Interviewer: What is the target?

Designer: Regulator of ribonuclease activity B, or possibly one domain of it. The site runs along a helix into the following loop.

Interviewer: The target sequence is MKDQIRLAQQDTSTIIEELLEDGSDPHALYIIEHHISSQHFDKLEKVAVEAYKLGYEATDPDEDIDDAGNVIIAFDIVTESLLNAELINAQIAEIIALTTQFGVTYDGWGTYFEDGNDNDFDEAELMETLH

The starting nanobody, numbered sequentially like the target, is QVQLQESGGGLVQAGGSLRLSCAASGTILRRNSKGWYRQAPGKEREFVAAIFRTGFTVYADSVKGRFTISRDNAKNTVYLQMNSLKPEDTAVYYCAVKQNGRSLLSTALYWGQGTQVTVSS

Predicted complex (target, then binder):
């Protein structure tokens, strides 16, 4: 678990620097998506329950294809956050603790590009950043 | 200000059914996720069910298959259909509405006053 968390956190500052250089507003709130997956929906549901208690939202589950070509179920655990490495790394550590506890896969995090005029958060419009 | 009004509680025999309602008023956004918690005497408040903003529903293991959460966004109302009730379900049931949080370290929750559910054996 500690090695998985360290590896998941290692690129956060670089990703944030790149987003800011590309024009993201450092004072805005962004939708942060943490991607999780499993072949077992019941395990994913347990993670979603604990994430709800911690203040997260979740997207509808959907079918996806893993690196081996197997059908898996996936969804995102979602929050609003500043593009701030300490905050995002705290989210990563907390979510990996849940995914490890229930035996599901953490697939990384991403955010969508915000142009400044969207009053609604639409989870279908999210831009995914994988690393 | 935000107000939550639970209703539908009462006394029922084991195996019976109840439907709880929670009407939200004030500035609660209709799309925000809503949930149900309960608290039995001498116990901590525990999670029962939630419906996420997208419509995705999740349940505690102890109620799964017996309880169904649903919502009516036009009425800004969340429901809990409780079937096959057991004496262990006896508790005060609270609805909760979340605003979207800014970080993992803070969560804004709005709570109702609760409605008593009593299941006799």
């Amino acid at each position: 678990m500690k090695d998985q968390i360290r590896l998941a956190q290692q690129d956060t500052s670089t990703i944030i620097e790149e987003l800011l250089e590309d024009g993201s507003d450092p004072h805005a709130l962004y939708i942060i998506e943490h991607h999780i997956s499993s072949q077992h929906f019941d395990k994913l549901e347990k993670v979603a329950v604990e994430a709800y208690k911690l203040g997260y939202e979740a997207t509808d589950p959907d079918e996806d294809i893993d690196d081996a070509g197997n059908v898996i179920i996936a969804f995102d655990i979602v929050t609003e956050s500043l593009l701030n490495a300490e905050l995002i790394n705290a989210q990563i550590a907390e979510i990996i603790a849940l995914t490890t506890q229930f035996g599901v896969t953490y697939d990384g995090w991403g955010t969508y590009f915000e142009d400044g005029n969207d009053n609604d958060f639409d989870e279908a419009e999210l831009m995914e950043t994988l690393h | 200000q935000v107000q939550l009004q639970e209703s539908g509680g009462g006394l029922v025999q084991a195996g019976g059914s109840l439907r709880l309602s929670c009407a939200a008023s004030g500035t609660i956004l209709r799309r925000n996720s809503k949930g149900w918690y309960r608290q039995a005497p001498g116990k901590e408040r525990e999670f029962v069910a939630a419906i996420f903003r997208t419509g995705f529903t999740v349940y505690a293991d102890s109620v799964k298959g017996r309880f169904t959460i649903s919502r009516d966004n036009a009425k800004n109302t969340v429901y809990l259909q409780m079937n096959s009730l057991k004496p262990e379900d006896t508790a005060v049931y609270y609805c909760a509405v979340k605003q979207n949080g800014r970080s993992l370290l803070s969560t804004a929750l709005y709570w109702g006053q609760g409605t008593q559910v009593t299941v006799s054996s």

How do they meet?

Designer: All structures and binding outcomes here are computer predictions, not measurements. Binder Tyr37, Phe47, Ala50 and Phe52 surround target Tyr52, while binder Phe56 lies against target Phe41, Ala48, Ala58, Pro61 and Phe75.

Interviewer: Does a mutant with valine in place of Phe52, isoleucine in place of Phe56, threonine in place of Val58 and asparagine in place of Thr107 outperform the starting parent sequence?

Designer: No, it is predicted to underperform badly, with no reliable pose. Shrinking both phenylalanines probably sacrifices packing around target Ala48 and Ala58, though no substitution is isolated.

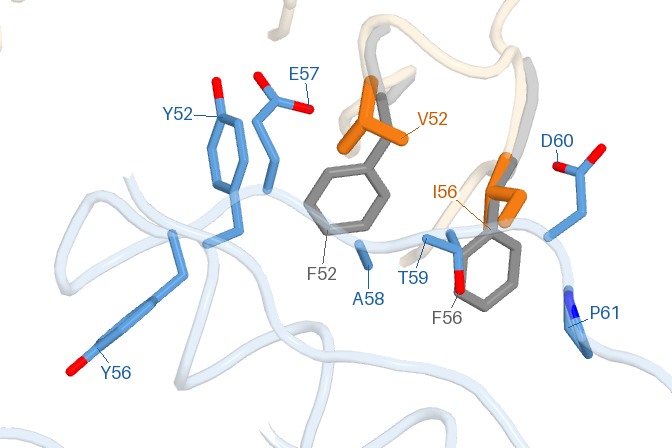
Valine in place of Phe52 and isoleucine in place of Phe56, overlaid on the parent's pose near target Tyr52 and Ala58, with old side chains gray, new ones orange and target residues blue. The close-ups each come from a single predicted structure, whose polar contacts are dashed; the text goes by what most predictions agree on, which may be fewer bonds.

Interviewer: With isoleucine in place of Phe56 and proline in place of Ala96, is binding tighter or looser?

Designer: Far looser, by prediction, and the docking is uncertain. Isoleucine may cover target Phe41 and Phe75 poorly, or proline may distort the binder's backbone near target Tyr52.

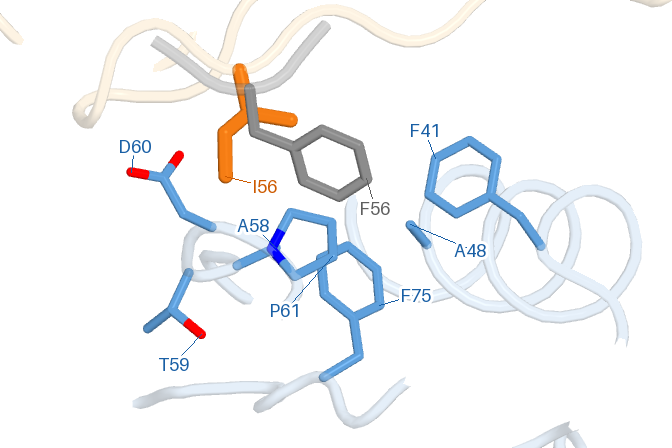
Isoleucine in place of Phe56, beside target Phe41, Pro61 and Phe75.

Interviewer: Take threonine in place of Ser33, tyrosine in place of Phe52, tyrosine in place of Gly55 and histidine in place of Phe56. A poorer binder?

Designer: Yes, predicted to be much poorer, with no dependable placement. Both phenylalanine sites gain polar groups, which may suit their largely hydrophobic surroundings badly, but the other substitutions could contribute.

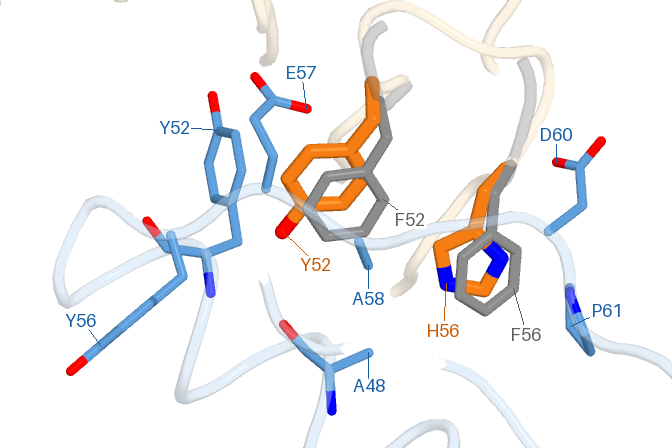
Tyrosine in place of Phe52 and histidine in place of Phe56, overlaid on the parent's pose near target Tyr52 and Pro61.

Interviewer: How does proline in place of Lys98 affect the bound state?

Designer: It is predicted to stabilise it, and this mutant becomes the parent sequence. Proline keeps lysine's packing on target Tyr52 and Gly55 but loses its hydrogen bond to the Tyr52 backbone. Binder Ala96 and Ser33 gain a backbone hydrogen bond and packing, respectively, with that tyrosine. Proline's rigidity may settle CDR3 there.

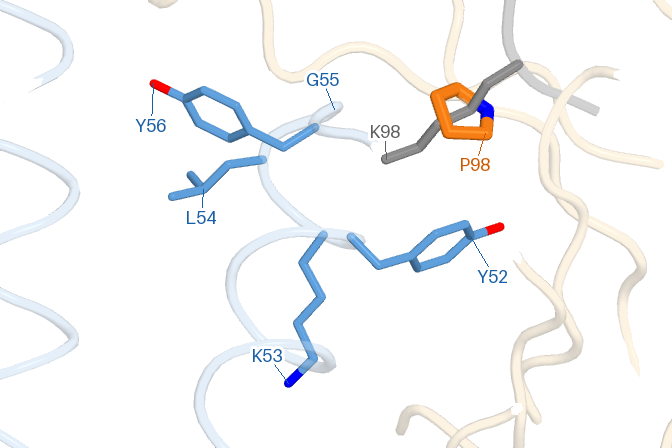
Proline in place of Lys98, beside target Tyr52 and Gly55.

Interviewer: Is leucine in place of both Ala50 and Phe56 affinity-enhancing, affinity-reducing or neutral?

Designer: Strongly affinity-reducing in the model, which finds no convincing pose. Binder Ala50 already touches target Tyr52, so leucine may crowd it, while the other leucine lacks phenylalanine's broad face.

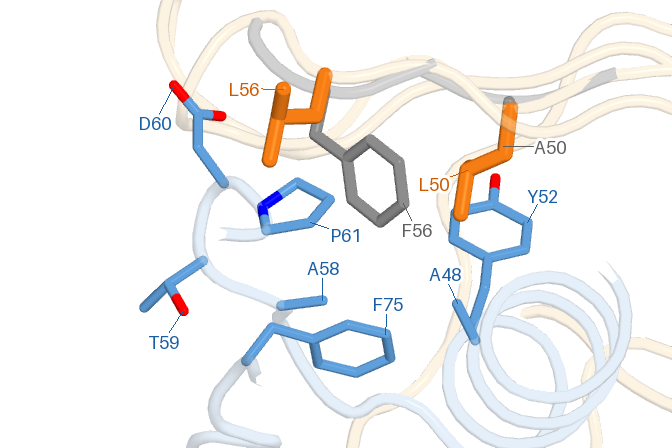
Leucine in place of Ala50 and Phe56, overlaid on the parent's pose near target Tyr52 and Phe75.

Interviewer: Is the binder weaker with glycine in place of Arg30, phenylalanine in place of Gly35, isoleucine in place of Phe52 and serine in place of Gly101?

Designer: Yes, predicted to be far weaker, with its placement unresolved. Binder Gly35 makes a backbone hydrogen bond to target Tyr52, as Gly101 does to target Thr79 and Glu80. Side chains might obstruct those close approaches, and the ring at binder position 52 goes too.

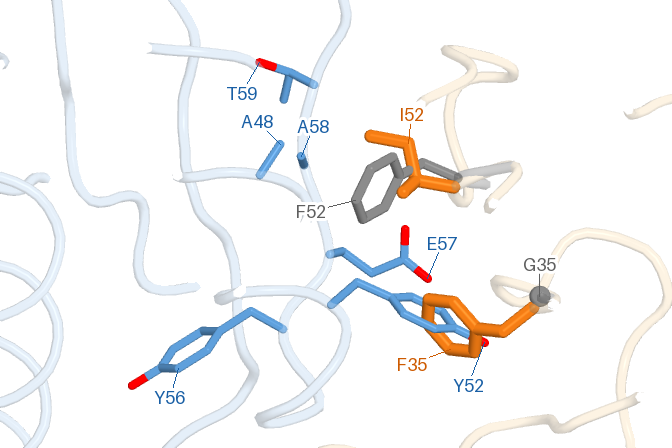
Phenylalanine in place of Gly35 and isoleucine in place of Phe52, overlaid on the parent's pose near target Tyr52 and Glu57.

Interviewer: Does serine in place of Thr54, with leucine in place of Gly55, valine in place of Pro98 and proline in place of Leu104, outperform the parent sequence?

Designer: No, predicted binding falls sharply. Binder Leu104 packs against target Tyr56, Ala90, Gln91 and Glu94, whereas proline reaches only Gln91. Binder Phe56 also loses packing on target Ala48 and Asp60. These losses may outweigh serine's added hydrogen bond to the target Ala58 backbone.

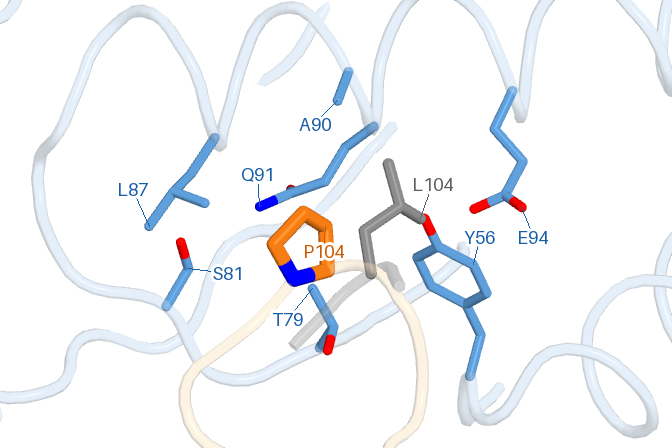
Proline in place of Leu104, beside target Tyr56, Ala90, Gln91 and Glu94.

Interviewer: Tighter or looser with methionine in place of Lys34 and threonine in place of Pro98?

Designer: Much looser, the model says, without a trustworthy pose. Binder Lys34 only grazes target Tyr52, while Pro98 rests against it. Losing proline's constraint might matter, but methionine's part is unknown.

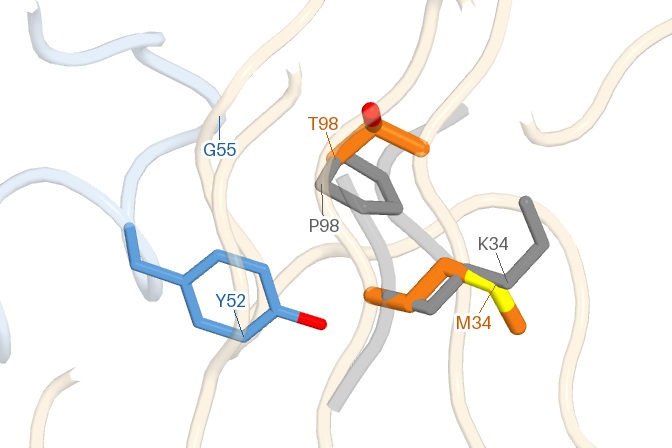
Methionine in place of Lys34 and threonine in place of Pro98, overlaid on the parent's pose near target Tyr52 and Gly55.

Interviewer: Does asparagine in place of Phe56 make a poorer binder?

Designer: Yes, a far poorer one by prediction, with no credible docking. This substitution stands alone, so the position clearly matters. A small polar amide presumably cannot replace a ring against target Phe41, Ala48, Pro61 and Phe75.

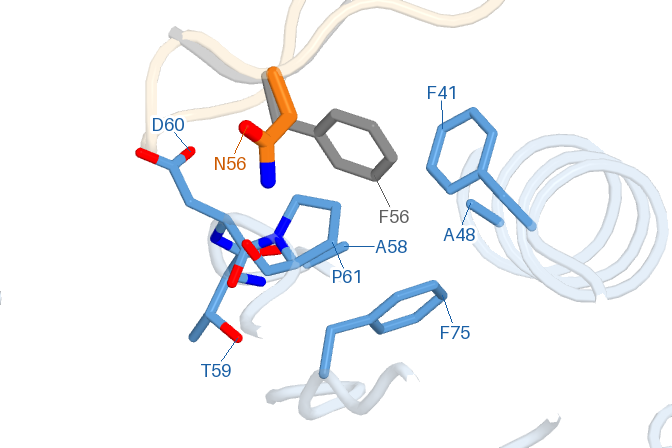
Asparagine in place of Phe56, overlaid on the parent's pose near target Phe41, Pro61 and Phe75.

Interviewer: What happens to the bound state with valine in place of Lys34, serine in place of Thr54, tryptophan in place of Phe56 and glutamine in place of Asn100?

Designer: It is predicted to be stabilised, and all four enter the parent sequence. Tryptophan keeps the hydrophobic contacts and reaches target Glu45, though it loses Asp60. Serine adds packing on target Thr59 and a hydrogen bond to the Ala58 backbone. Valine and glutamine only brush the target. The larger ring plausibly helps, but cannot be credited separately.

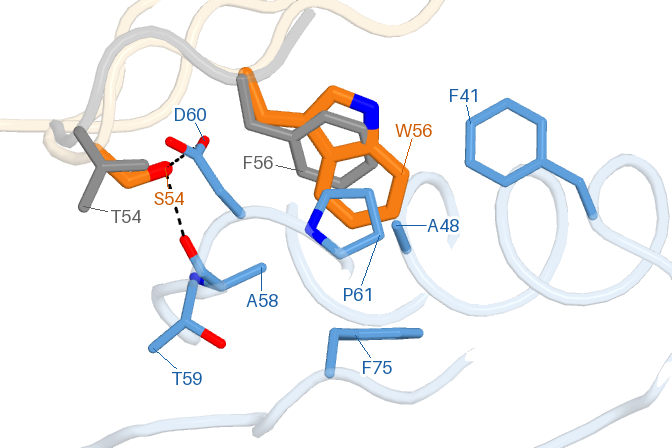
Tryptophan in place of Phe56 and serine in place of Thr54, near target Phe41, Ala58 and Phe75.

Interviewer: How would you classify glycine in place of Arg102 with methionine in place of Leu109?

Designer: As affinity-enhancing in the prediction, so both join the parent sequence. Leucine scarcely reaches target Tyr52, whereas flexible methionine packs on it and Lys53. Glycine gives up arginine's contact with target Leu29, and binder Ser54 loses its hydrogen bond to target Asp60. The new packing may be the gain, though either substitution could be responsible.

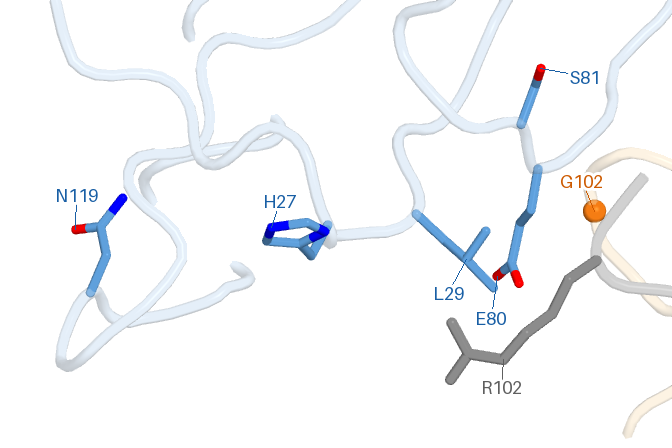
Glycine in place of Arg102, near target Leu29, Glu80 and Ser81.

Interviewer: Does leucine in place of Thr107 weaken binding?

Designer: No, predicted binding is equivalent, and threonine stays. Leucine still touches target Leu54 but loses the hydrogen bond to its backbone and the packing on Gly55. Binder Met109 loses its packing too, while Trp56 gains a backbone hydrogen bond to target Asp60, perhaps compensating.

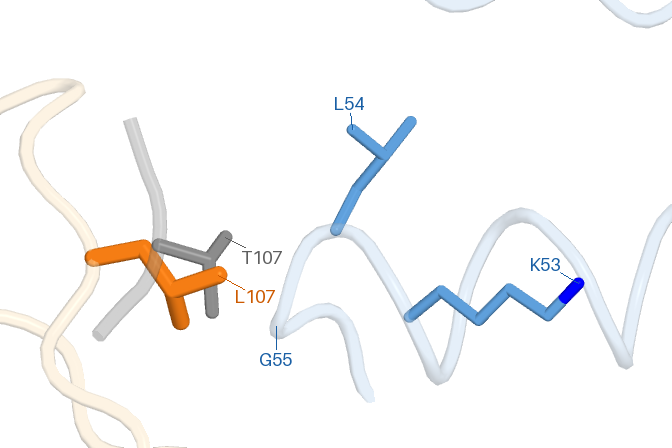
Leucine in place of Thr107, beside target Leu54 and Gly55.

Interviewer: Does tryptophan in place of Phe52, with aspartate in place of Ser54, tryptophan in place of Tyr59 and leucine in place of Thr107, outperform the parent sequence?

Designer: No, it is predicted to do far worse, and no pose is secure. The leucine is tolerated alone, which points towards the others. Tryptophan may overfill the space by target Tyr52, and aspartate may be repelled by target Glu57 and Asp60.

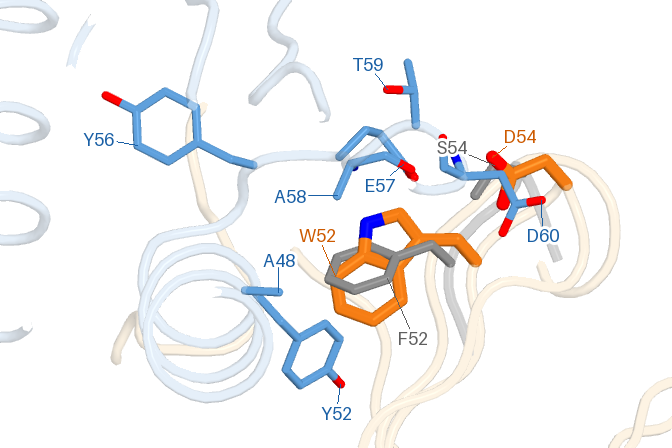
Tryptophan in place of Phe52 and aspartate in place of Ser54, overlaid on the parent's pose near target Tyr52, Glu57 and Asp60.

Interviewer: Is binding tighter or looser with alanine in place of Gly102?

Designer: Neither, by prediction, so glycine remains. Glycine skims target Thr79, Glu80 and Ser81, and alanine skims Leu29, so little seems at stake.

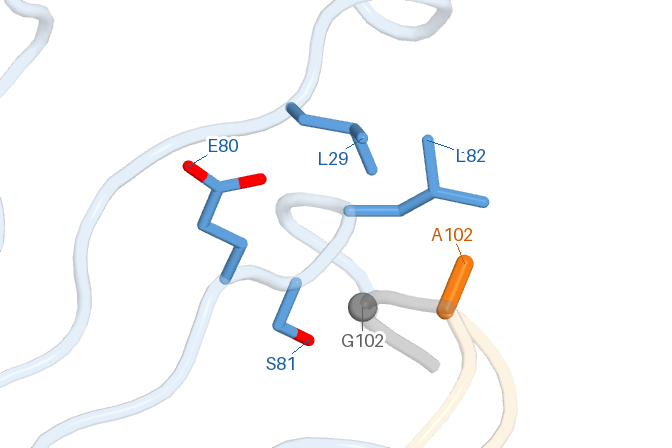
Alanine in place of Gly102, near target Leu29, Glu80 and Ser81.

Interviewer: Does alanine in place of Ser33 give a poorer binder?

Designer: No, an equivalent one in the model, and serine is kept. The side-chain hydrogen bond to target Glu57 disappears, but the backbone bond and packing on target Tyr52 persist. The hydroxyl seems dispensable.

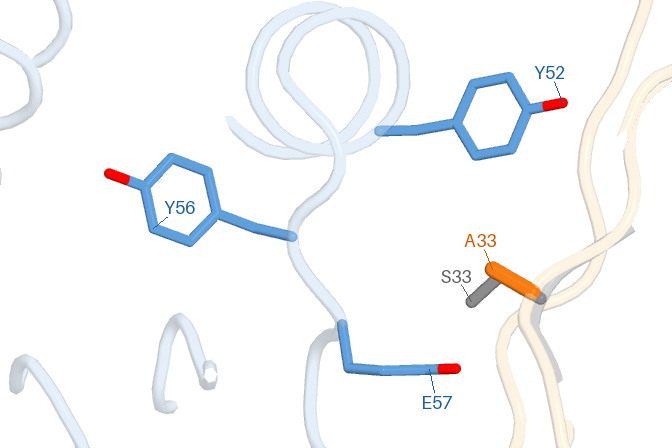
Alanine in place of Ser33, beside target Tyr52 and Glu57.

Interviewer: How does the bound state respond to asparagine in place of Gly35, histidine in place of Phe52, valine in place of Tyr59 and leucine in place of Gly102?

Designer: It is predicted to be greatly destabilised, and the pose moves. Histidine hydrogen-bonds to target Glu57 but abandons Ala48 and Tyr52. Asparagine loses glycine's backbone bond to that tyrosine, and binder Ser33 and Tyr37 stop packing on it. Loosening this cluster is the likely cost.

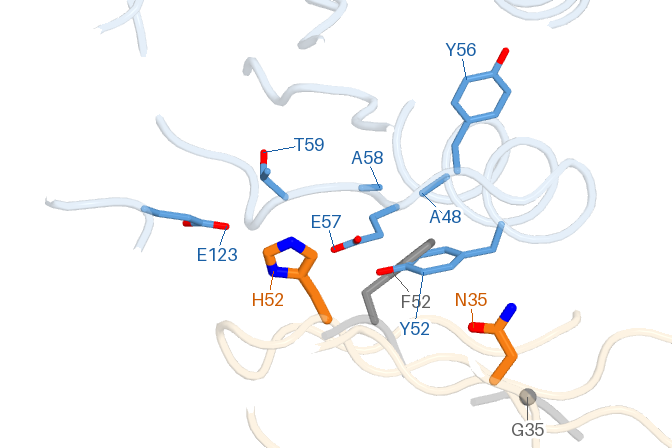
Histidine in place of Phe52 and asparagine in place of Gly35, near target Tyr52 and Glu57.

Interviewer: How would you classify tyrosine in place of Ser54 with tryptophan in place of Met109?

Designer: As neutral in predicted affinity, leaving the parent sequence unchanged. Tryptophan preserves methionine's packing on target Tyr52 and Lys53. Tyrosine loses serine's hold on target Ala58 and Thr59, while binder Trp56 gains contact with target Asp60, possibly offsetting that.

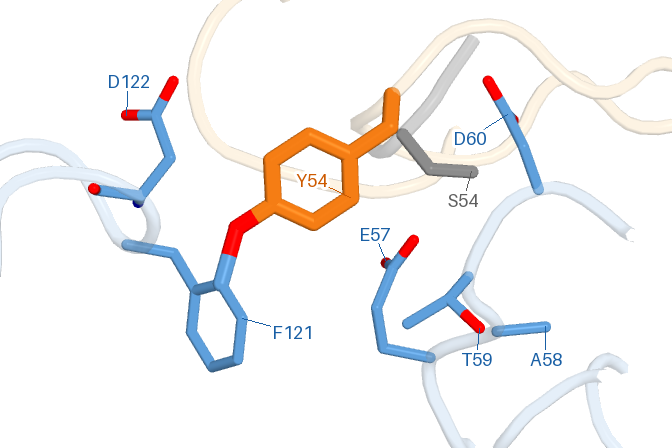
Tyrosine in place of Ser54, near target Glu57, Ala58 and Asp60.

Interviewer: Is binding weaker with threonine in place of Ser33, lysine in place of Gly35, proline in place of Val58 and isoleucine in place of Thr107?

Designer: Yes, predicted to be much weaker, with no believable pose. Lysine may crowd target Tyr52, and proline may distort the binder where valine meets target Val49. Isoleucine cannot make threonine's hydrogen bond, but neither can the tolerated leucine, so that seems an insufficient explanation.

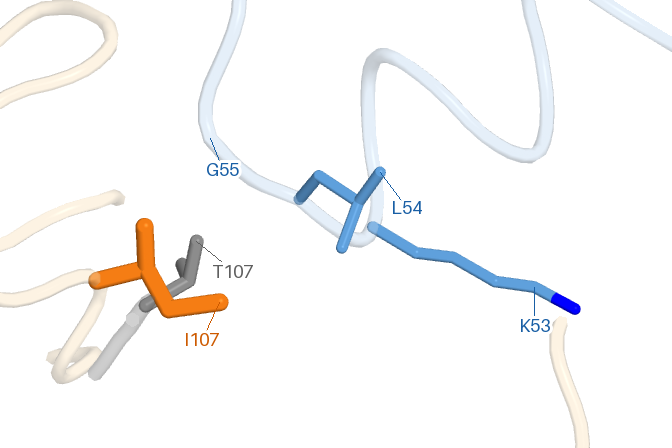
Isoleucine in place of Thr107, overlaid on the parent's pose near target Leu54 and Gly55.

Interviewer: Which design is best overall?

Designer: The one carrying Val34, Ser54, Trp56, Pro98, Gln100, Gly102 and Met109. It is predicted to bind far better than the start, with a confidently modelled interface.

Its sequence is QVQLQESGGGLVQAGGSLRLSCAASGTILRRNSVGWYRQAPGKEREFVAAIFRSGWTVYADSVKGRFTISRDNAKNTVYLQMNSLKPEDTAVYYCAVPQQGGSLLSTAMYWGQGTQVTVSS

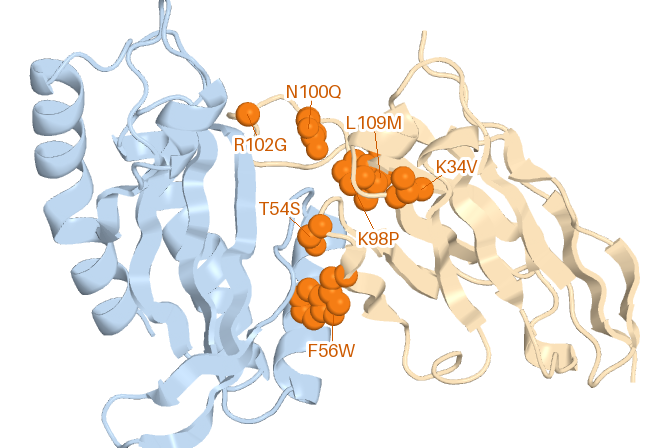
The final complex, with the target pale blue, the binder pale orange and side chains that differ from the start as orange spheres.

Interviewer: What does this target want from a binder?

Designer: The predictions favor enclosing target Tyr52 with binder Tyr37, Phe47, Phe52, Pro98 and a sizeable hydrophobic residue at 109, while Gly35 and Ala50 stay small. They favor a large aromatic at binder position 56 against target Phe41, Pro61 and Phe75. Binder Asp61 and Lys64 retain salt bridges to target Lys46 and Glu45, though their worth is untested. Binder positions 33, 54, 102 and 107 allow some variation.

The predictions argue most directly against a small polar residue at binder position 56. Replacing binder Phe52 or Pro98, enlarging Gly35 or Ala50, and putting proline at 104 also look best avoided, though that evidence comes only from combined substitutions.